# Antibody replacements at the surface of a Terfezia lectin domain

The target was an H-type lectin domain-containing protein from Terfezia boudieri ATCC MYA-4762, possibly a single domain of it: MSTGQEFSLSLKVDSGTWSTENVRDGHPVGKTEGRILFSQKFTSVPTVIVSLTSADVSKEFNFRLKVFASHVNLEGFTVHANSWADTKIHSCGVSWLAIGH

The starting binder was an antibody Fv with heavy and light variable domains: VH: EVQLVESGPALVKPTQTLTLTCSFSGFSYLFYSLRVSWIRQPPGKALEWLALIHTPFGEDYITYSSSLKTRLTISKDTSKSQVVLTMTNMDPVDTATYYCARTRFFNNPNNIYFDLWGRGTLVTVSS VL: QPVLTQPPSASGTPGQRVTISCSGSSSNFGGRFVSWYQQVPGTAPKLLIYGNILRASGVPDRFSGSKSATSASLAISGLQSEDEADYYCAANPDSSIPSVVFGGGTKLTVL

The two are predicted to dock like this:
């Protein structure tokens, strides 16, 4: 029933960037992913937001791109930059933000 | 299949300007977005990072070693798929193997590492 | 200039586990990411570890990295004769710009 002591419930924030050029060898690839490690360790699985910050796209095909995070745990997550159909994304960059405890 | 090759003179006299070229294969259409560093190693000594160039989307981001920045210029020659390093006022202490390397980053662009290296080119500075 | 300090040499016998240390003198070393390189004499360096703990493609899992607030370590388990090489750590000395400094290197001898 009683907790006894005041707890600090301060949020932890970690952030960074990533680019498809960190994993590709100079060709568009429909699925691209990489592993991100947090610079600090969370005590519960954080919420991760991935935001597109740049894209170099072919003028010859429709633009189709999804950036997202998966496999989020206490130490990191997998970042994705995926295109589909005949879309050619030469490169893209993202910023990411992790918020948790 | 992806390779970096350094080229330049094997011998340079003191006070001359050194020009080194890093040529790429397997990086056709993304050349200008590639991050490239130059690193040198004097015989029997440790590695020393010299410079970085990254020109994503037509904008140059260049960093030099603080101790050598007045002597260094790095650039890309997009017509030849090459990165060029120039180092002025060469001295016998600059004798080293010079490497170019593909530069990647971890977590943010300031945390760099080198995942693909050229074979290196030995530059000897003597009169 | 910030310095990464490595022991100049290390040795072990085949099958043994060897650890090579990399110590930073800066108070903010704990927030930095370290990479490790292997250099067989006469050849270019090869990336082993980046991001403190991540193995580069093709690097056997007997190579592992670790990081604390004041040091980083490369561990080689199941030591083999081909592991005889020079080993370098590297990290960014200044978090505000993209730059890197290498440690002085450790010569590993397999006895």

The site included a target strand around Thr17, a helix and loop from Glu21 to Pro28, and patches at Leu37 and His90. Heavy CDR-H3 lay against the strand and helix, CDR-H1 faced the loop and His90, and the light chain approached Leu37 and Ser39.

All structures and binding effects described here were inferred by computation, and none was measured. Numbering is sequential along each chain, without an antibody scheme. Each candidate was made from, and compared with, the best design so far, called the template.

## The heavy loops along the target's strand and helix

The first candidate combined heavy Tyr29Leu with heavy Phe105His, and predicted binding was greatly reduced. Heavy Tyr29 had rested on target Gly26 and His90, while heavy Phe105 had covered target Thr17, Trp18, Ser19 and Asn22. No reliable pose emerged, so the new contacts were unknown, and neither replacement could be blamed alone.

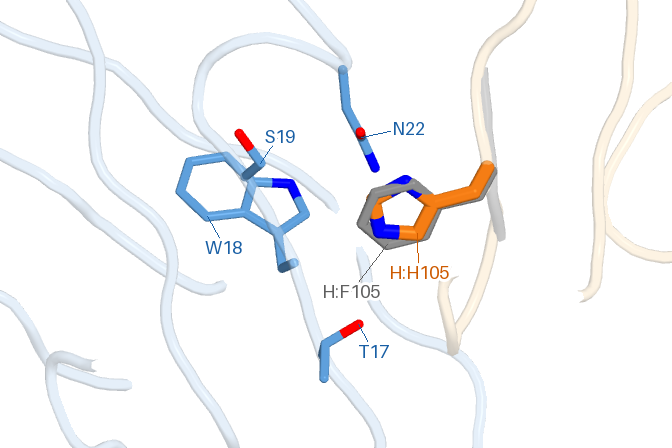
Heavy Phe105His is shown by target Thr17, Trp18, Ser19 and Asn22, with the old side chain gray, the new one orange and target residues blue. These views use one predicted model apiece and draw its polar contacts as dashes; a bond that most other predictions lack is treated as absent in the text.

Heavy Arg104Ile was predicted to weaken binding severely. The arginine had hydrogen-bonded to the backbone of target Asn22 and Arg24, packed against Asn22 and Val23, and formed a salt bridge with Asp25. The candidate could not be placed with confidence, probably because a short hydrocarbon side chain offers neither hydrogen-bond donors nor charge.

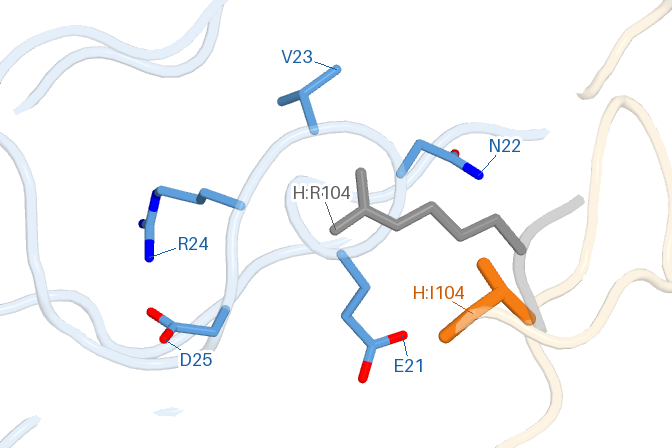
Heavy Arg104Ile is shown with target residues Glu21 through Asp25.

With heavy Phe105Leu, predicted binding was reduced. The backbone hydrogen bond to target Asn22 survived, but the packing across Thr17, Trp18, Ser19 and Asn22 disappeared, while heavy Phe27 gained contact with target Gly26. A flat ring apparently suited this surface better than a branched side chain.

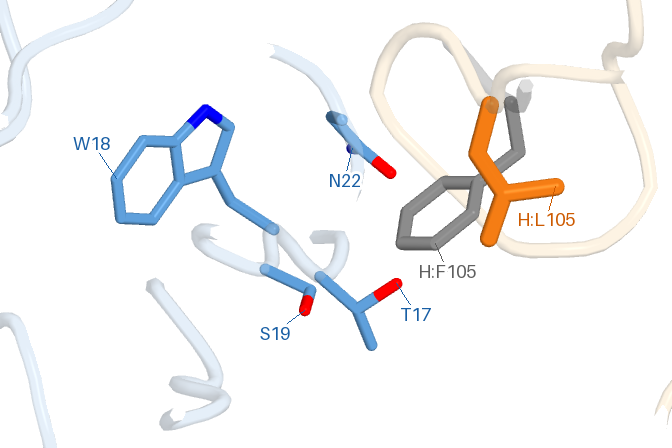
Heavy Phe105Leu appears beside target Thr17, Trp18, Ser19 and Asn22.

## CDR-H1 around target His90

Heavy Tyr29Phe with heavy Leu30Tyr left predicted binding essentially unchanged. Both original residues had leaned on target Gly26 and His90. Heavy Phe29 made no lasting contact, whereas heavy Tyr30 packed against target Asp56 and His90 and hydrogen-bonded to Asp56. The gain at one position may have offset the loss at the other.

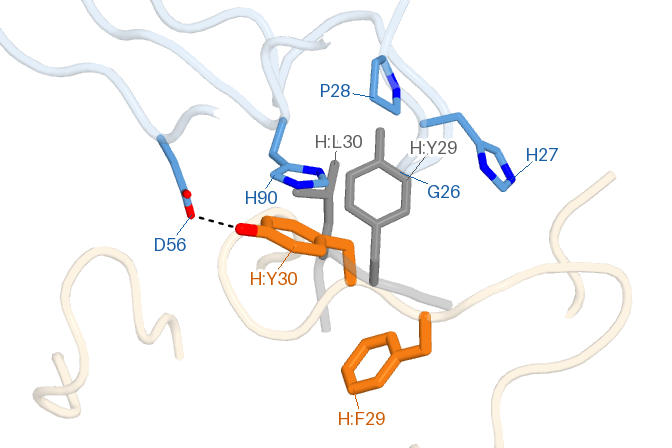
Heavy Leu30Tyr and Tyr29Phe are shown near target Gly26, Asp56 and His90.

Heavy Tyr29Gln with heavy Ser33Thr was about level with the template by the score. The glutamine gave up target Gly26 but stayed against His90 and hydrogen-bonded to it. The threonine, larger by a methyl group, settled onto target Glu21, which the serine had only grazed. A ring at heavy position 29 thus seemed dispensable in this pairing.

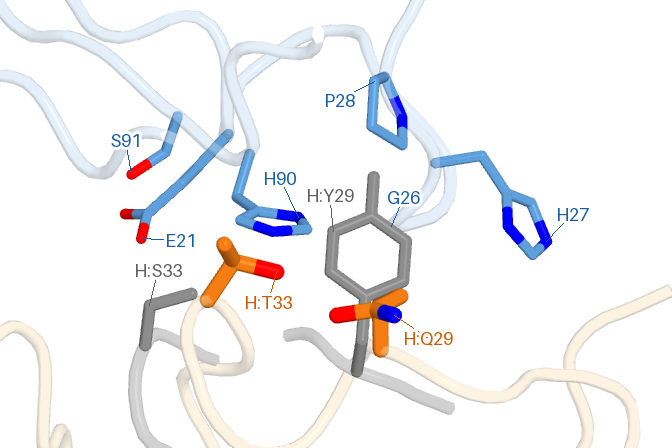
Heavy Tyr29Gln and Ser33Thr are shown with target Glu21, Gly26 and His90.

## CDR-H3 and the neighboring CDR1 loops

Heavy Asn111Thr, in CDR-H3, improved predicted binding and became the template. Neither residue held a steady contact with the target. Elsewhere, heavy Phe27 gained packing on target Gly26 and heavy Arg35 hydrogen-bonded to target Asn22, while heavy Phe105 lost target Thr17, Trp18 and Ser19. These mixed changes did not explain the gain, which may have come through the loop's shape.

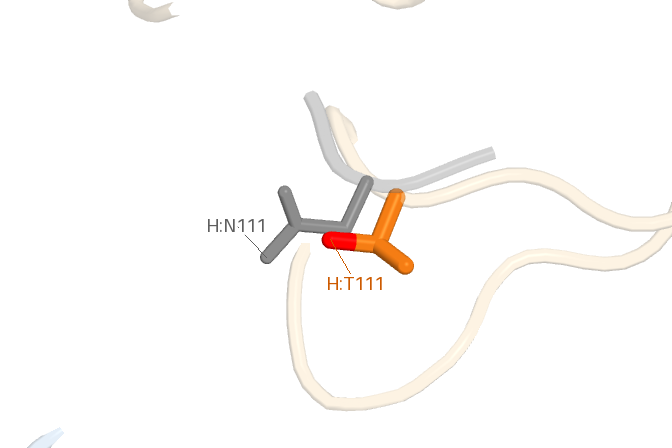
Heavy Asn111Thr is shown, with no target residue near enough to draw.

Predicted binding barely moved with heavy Tyr29Ile and light Phe33Trp. The tyrosine, which in this template packed on target His27 and His90 and hydrogen-bonded to His90, gave way to an isoleucine that only brushed target Gly26 and His90. The larger light-chain ring kept target Leu37 and Ser39 and added Phe38. Heavy Phe105 regained target Trp18 and Ser19, but heavy Arg35 lost its hydrogen bond, so the changes may have balanced.

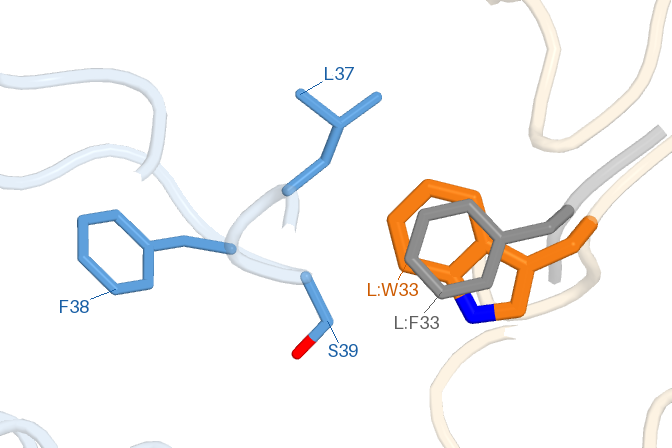
Light Phe33Trp is shown beside target Leu37, Phe38 and Ser39.

The candidate with heavy Tyr32Arg and heavy Phe106Glu was far inferior by the score. Heavy Tyr32 had lain just within reach of target Glu21 and Asp56, and heavy Phe106 had packed against target Leu37. No dependable pose was found. A carboxylate against leucine was a plausible liability, although the arginine could also have contributed.

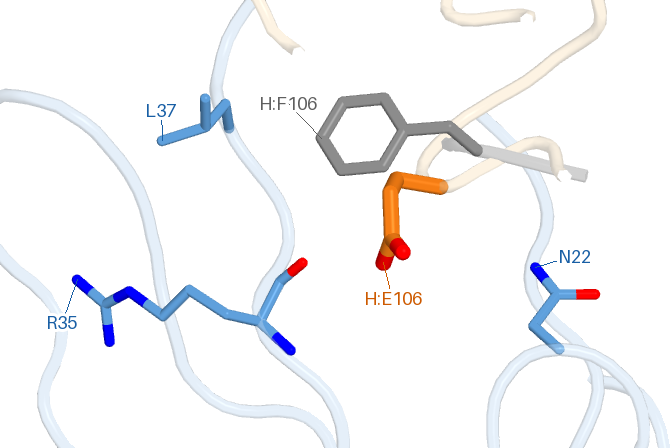
Heavy Phe106Glu is shown with target Asn22, Arg35 and Leu37.

## CDR-H1 beside the target's Asp25 loop

Heavy Gly26Gln together with heavy Ser28Thr made little difference to predicted binding. The glycine had skimmed target Asp25 and the serine had hydrogen-bonded to the backbone of target Gly26, but neither new residue kept a contact. Heavy Leu30 took over from heavy Phe27 against target Gly26, suggesting that the loop had more than one workable arrangement.

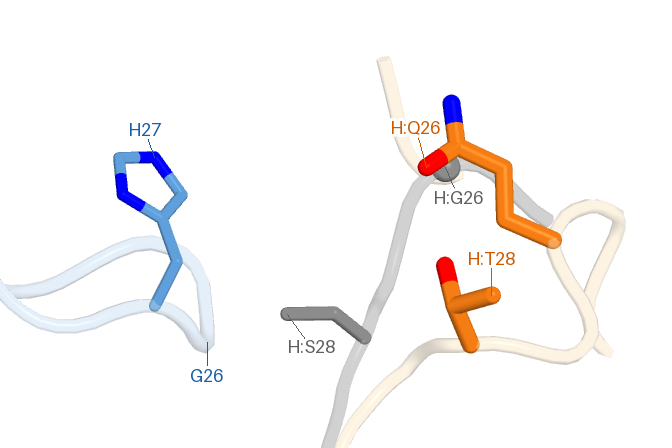
Heavy Ser28Thr and Gly26Gln are shown near target Gly26 and His27.

Heavy Phe27Asn was predicted to weaken binding. The ring had covered target Asp25 and Gly26, whereas the smaller, polar asparagine engaged neither. Heavy Arg104 also lost target Val23, and heavy Arg35 lost target Asn22. Extra packing by heavy Leu30 and Phe105 apparently did not compensate. The ring may have supported the loop as well as touching the target.

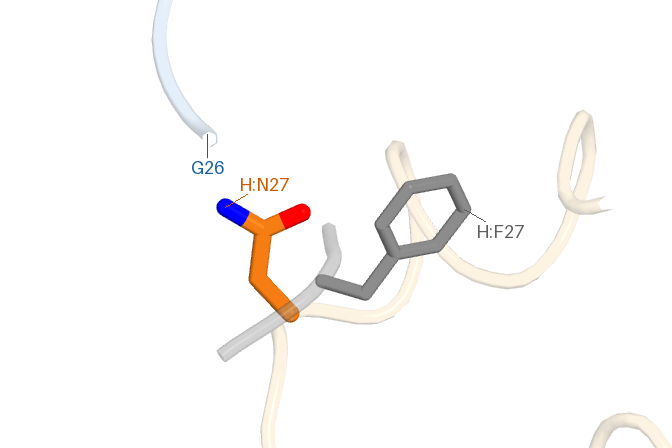
Heavy Phe27Asn is shown near target Gly26, with the old binder overlaid on the new pose.

## The Leu37 patch and the edges of the interface

Heavy Phe106Ile with light Ser95Pro was superior by the score, and both replacements entered the template. Isoleucine preserved the hydrophobic contact with target Leu37, while light position 95, in CDR-L3, made no steady contact before or after. Heavy Phe105 recovered target Thr17 and Trp18, and heavy Leu30 gained target His90, although heavy Arg35 lost target Asn22 and light Ile53 lost target Leu37. Either a better fit or a stiffer light loop could have helped, and the two were not separated.

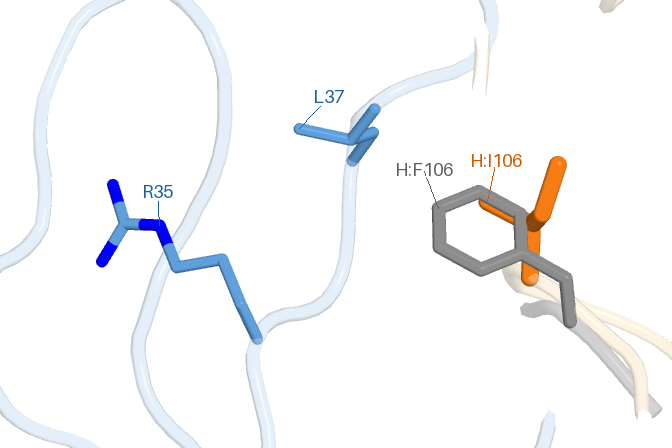
Heavy Phe106Ile is shown beside target Arg35 and Leu37.

Predicted binding was about the same after light Gly31Arg. The glycine had no stable contact, and the arginine only just reached target Ser39, finding no charged partner. Heavy Tyr29 lost target Pro28 and heavy Leu30 lost target His90, with no evident cost.

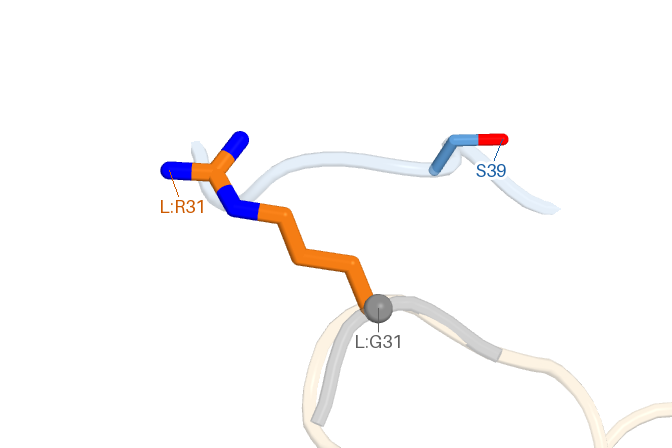
Light Gly31Arg is shown with target Ser39.

Heavy Leu30Pro had no appreciable effect on predicted binding. The leucine's packing against target Gly26 and His90 gave way to a glancing contact with Asp56, while heavy Ser28 gained a main-chain hydrogen bond with target Gly26. Proline restricts the backbone, and the new bond may have made up for the lost packing.

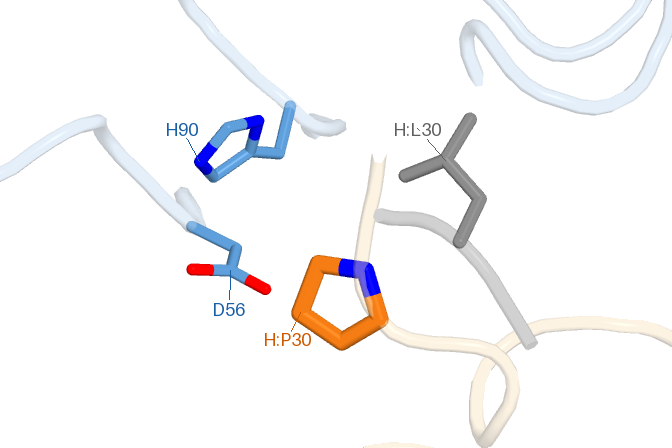
Heavy Leu30Pro is shown near target Asp56 and His90, with the old binder overlaid on the new pose.

## The loops facing target Thr17, Asp25 and Leu37

Heavy Asn107Ile sharply reduced predicted binding. The asparagine had made a backbone-to-backbone hydrogen bond with target Thr17, bonded to Ser39 and the Leu37 backbone, and packed against Trp96. Isoleucine merely skirted target Ser15, Gly16 and Thr17, and heavy Phe105 lost its packing too. New hydrogen bonds from heavy Arg35 and Asn108 did not rescue the candidate. The small amide had probably anchored this stretch of CDR-H3.

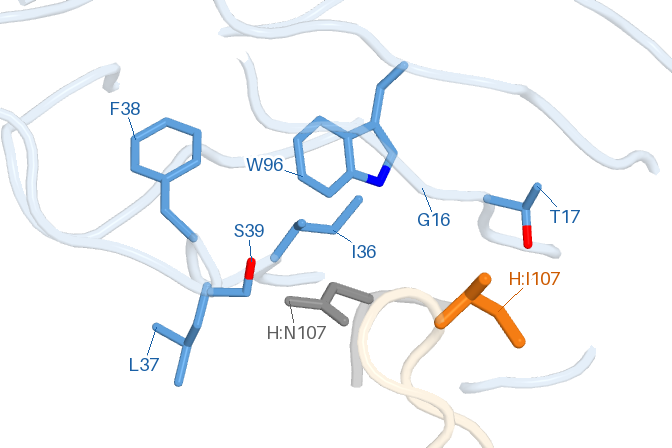
Heavy Asn107Ile is shown among target Thr17, Leu37, Ser39 and Trp96.

Combining heavy Gly26Asp with heavy Leu30Pro gave a candidate inferior by the score. The aspartate lost the glycine's faint contact with target Asp25, and the proline kept target His90 but not Gly26. Heavy Val2 left target Asp25 and heavy Tyr29 left target Pro28 and His90, though heavy Ser33 bonded to target Glu21. Since the proline alone had been neutral, the aspartate or the pairing was implicated. Repulsion from target Asp25 would fit the earlier tolerance of uncharged glutamine.

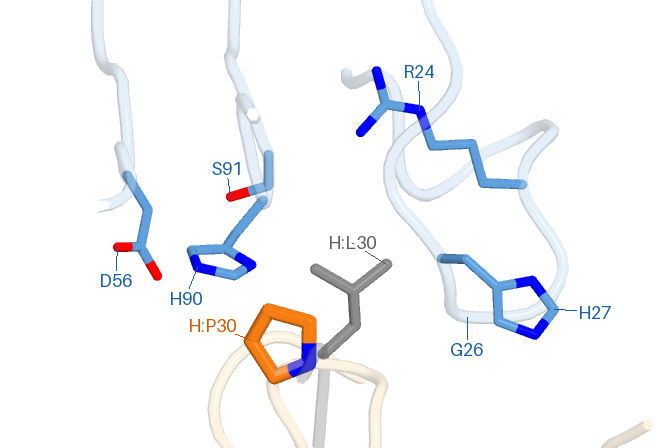
Heavy Leu30Pro is shown near target Gly26, Asp56 and His90.

Light Gly51Pro, in CDR-L2, reduced predicted binding. Proline packed against target Leu37, which the glycine had scarcely reached, and light Phe33 and Ile53 gained contacts on the same patch. However, heavy Ile106 lost target Leu37, and heavy Asn107 lost its bond to target Ser39. The light chain seemed to have advanced at the expense of more valuable CDR-H3 contacts.

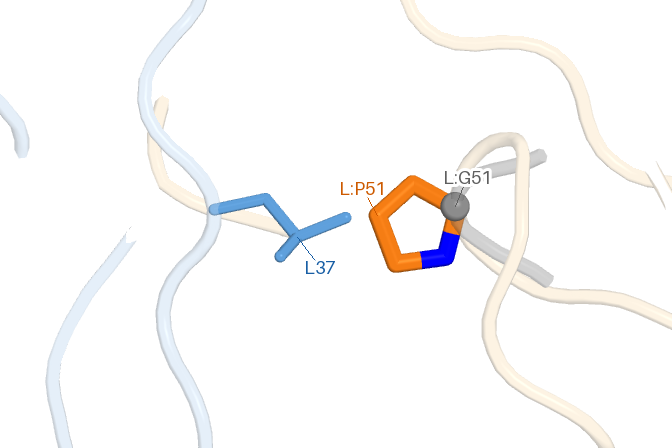
Light Gly51Pro is shown beside target Leu37.

## CDR-H1 and CDR-H3 around the target's helix

Heavy Leu30Tyr with heavy Phe105Ile was predicted to weaken binding greatly. The tyrosine kept target Gly26 but lost His90. The isoleucine retained the backbone bond to target Asn22 but none of the ring's packing on Thr17, Trp18 and Asn22. Heavy Ile106 shifted from target Leu37 to Asn22, and heavy Asn107 released target Ser39. The resemblance to heavy Phe105Leu suggested that the missing ring mattered, though the tyrosine's share was unknown.

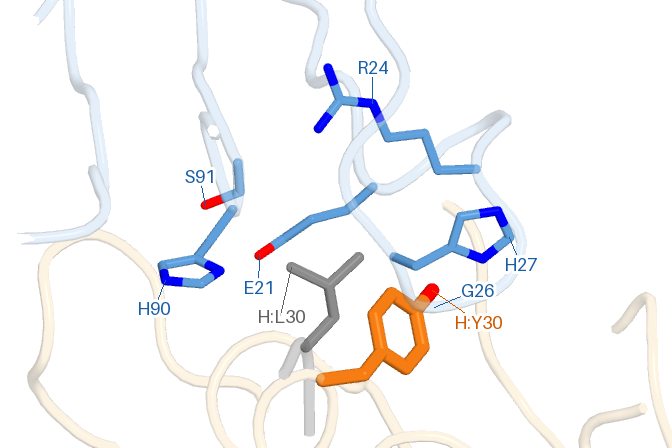
Heavy Leu30Tyr is shown with target Glu21, Gly26, His27 and His90.

Heavy Leu30Pro with heavy Leu34Ala was predicted to strengthen binding, and both were kept. Proline traded packing on target Gly26 and His90 for slight contact with Asp56 and His90, and alanine lost the leucine's marginal touch on target Glu21. The backbones of heavy Val2, Gly26 and Ser28 gained hydrogen bonds to target Asp25, His27 and Gly26, respectively, while heavy Arg104 lost its salt bridge. As the proline alone had been neutral, the alanine or the combination probably let CDR-H1 settle differently.

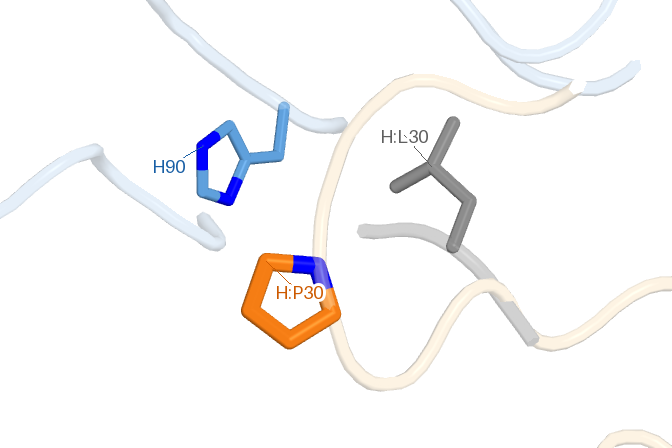
Heavy Leu30Pro is shown near target His90, with the old binder overlaid on the new pose.

## The resulting interface

That candidate was the best overall, carrying heavy Leu30Pro, Leu34Ala, Phe106Ile and Asn111Thr, and light Ser95Pro. It was far superior to the start by the score, although its modelled interface was only moderately confident.

Its sequence was: VH: EVQLVESGPALVKPTQTLTLTCSFSGFSYPFYSARVSWIRQPPGKALEWLALIHTPFGEDYITYSSSLKTRLTISKDTSKSQVVLTMTNMDPVDTATYYCARTRFINNPNTIYFDLWGRGTLVTVSS VL: QPVLTQPPSASGTPGQRVTISCSGSSSNFGGRFVSWYQQVPGTAPKLLIYGNILRASGVPDRFSGSKSATSASLAISGLQSEDEADYYCAANPDPSIPSVVFGGGTKLTVL

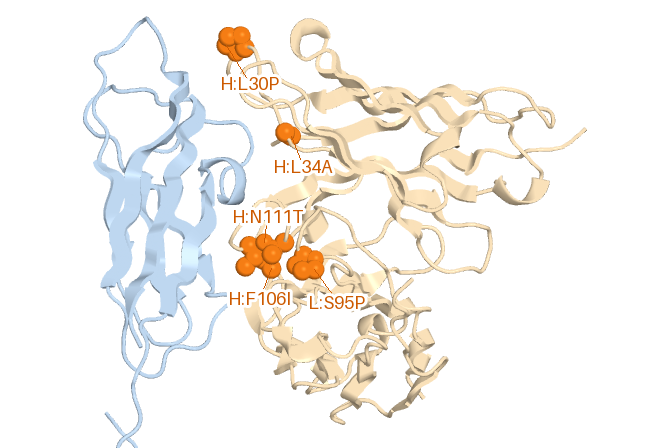
The whole final complex is shown with the target pale blue, the binder pale orange and the side chains that differ from the start as orange spheres.

The predictions favored an interface carried by heavy positions 104 to 107. Position 104 suited arginine, apparently for its hydrogen bonds to the target backbone around Asn22, since its salt bridge proved dispensable. Heavy Arg102 still paired with target Asp25. Position 105 favored phenylalanine over target Thr17, Trp18 and Asn22, position 106 a hydrophobic side chain against target Leu37, and position 107 asparagine, linking target Thr17, Leu37 and Ser39.

In CDR-H1, the predictions preferred phenylalanine to asparagine at heavy position 27, while positions 29 and 30 accepted varied chemistry. Gains also accompanied replacements with little direct contact, such as heavy Thr111 and, alongside Pro30, heavy Ala34.

They disfavored isoleucine at heavy 104 or 107, loss of the phenylalanine at heavy 105, and light-chain packing that displaced CDR-H3 from target Leu37. Less certainly, because these came in pairs, they also argued against acidic side chains beside target Asp25 or Leu37.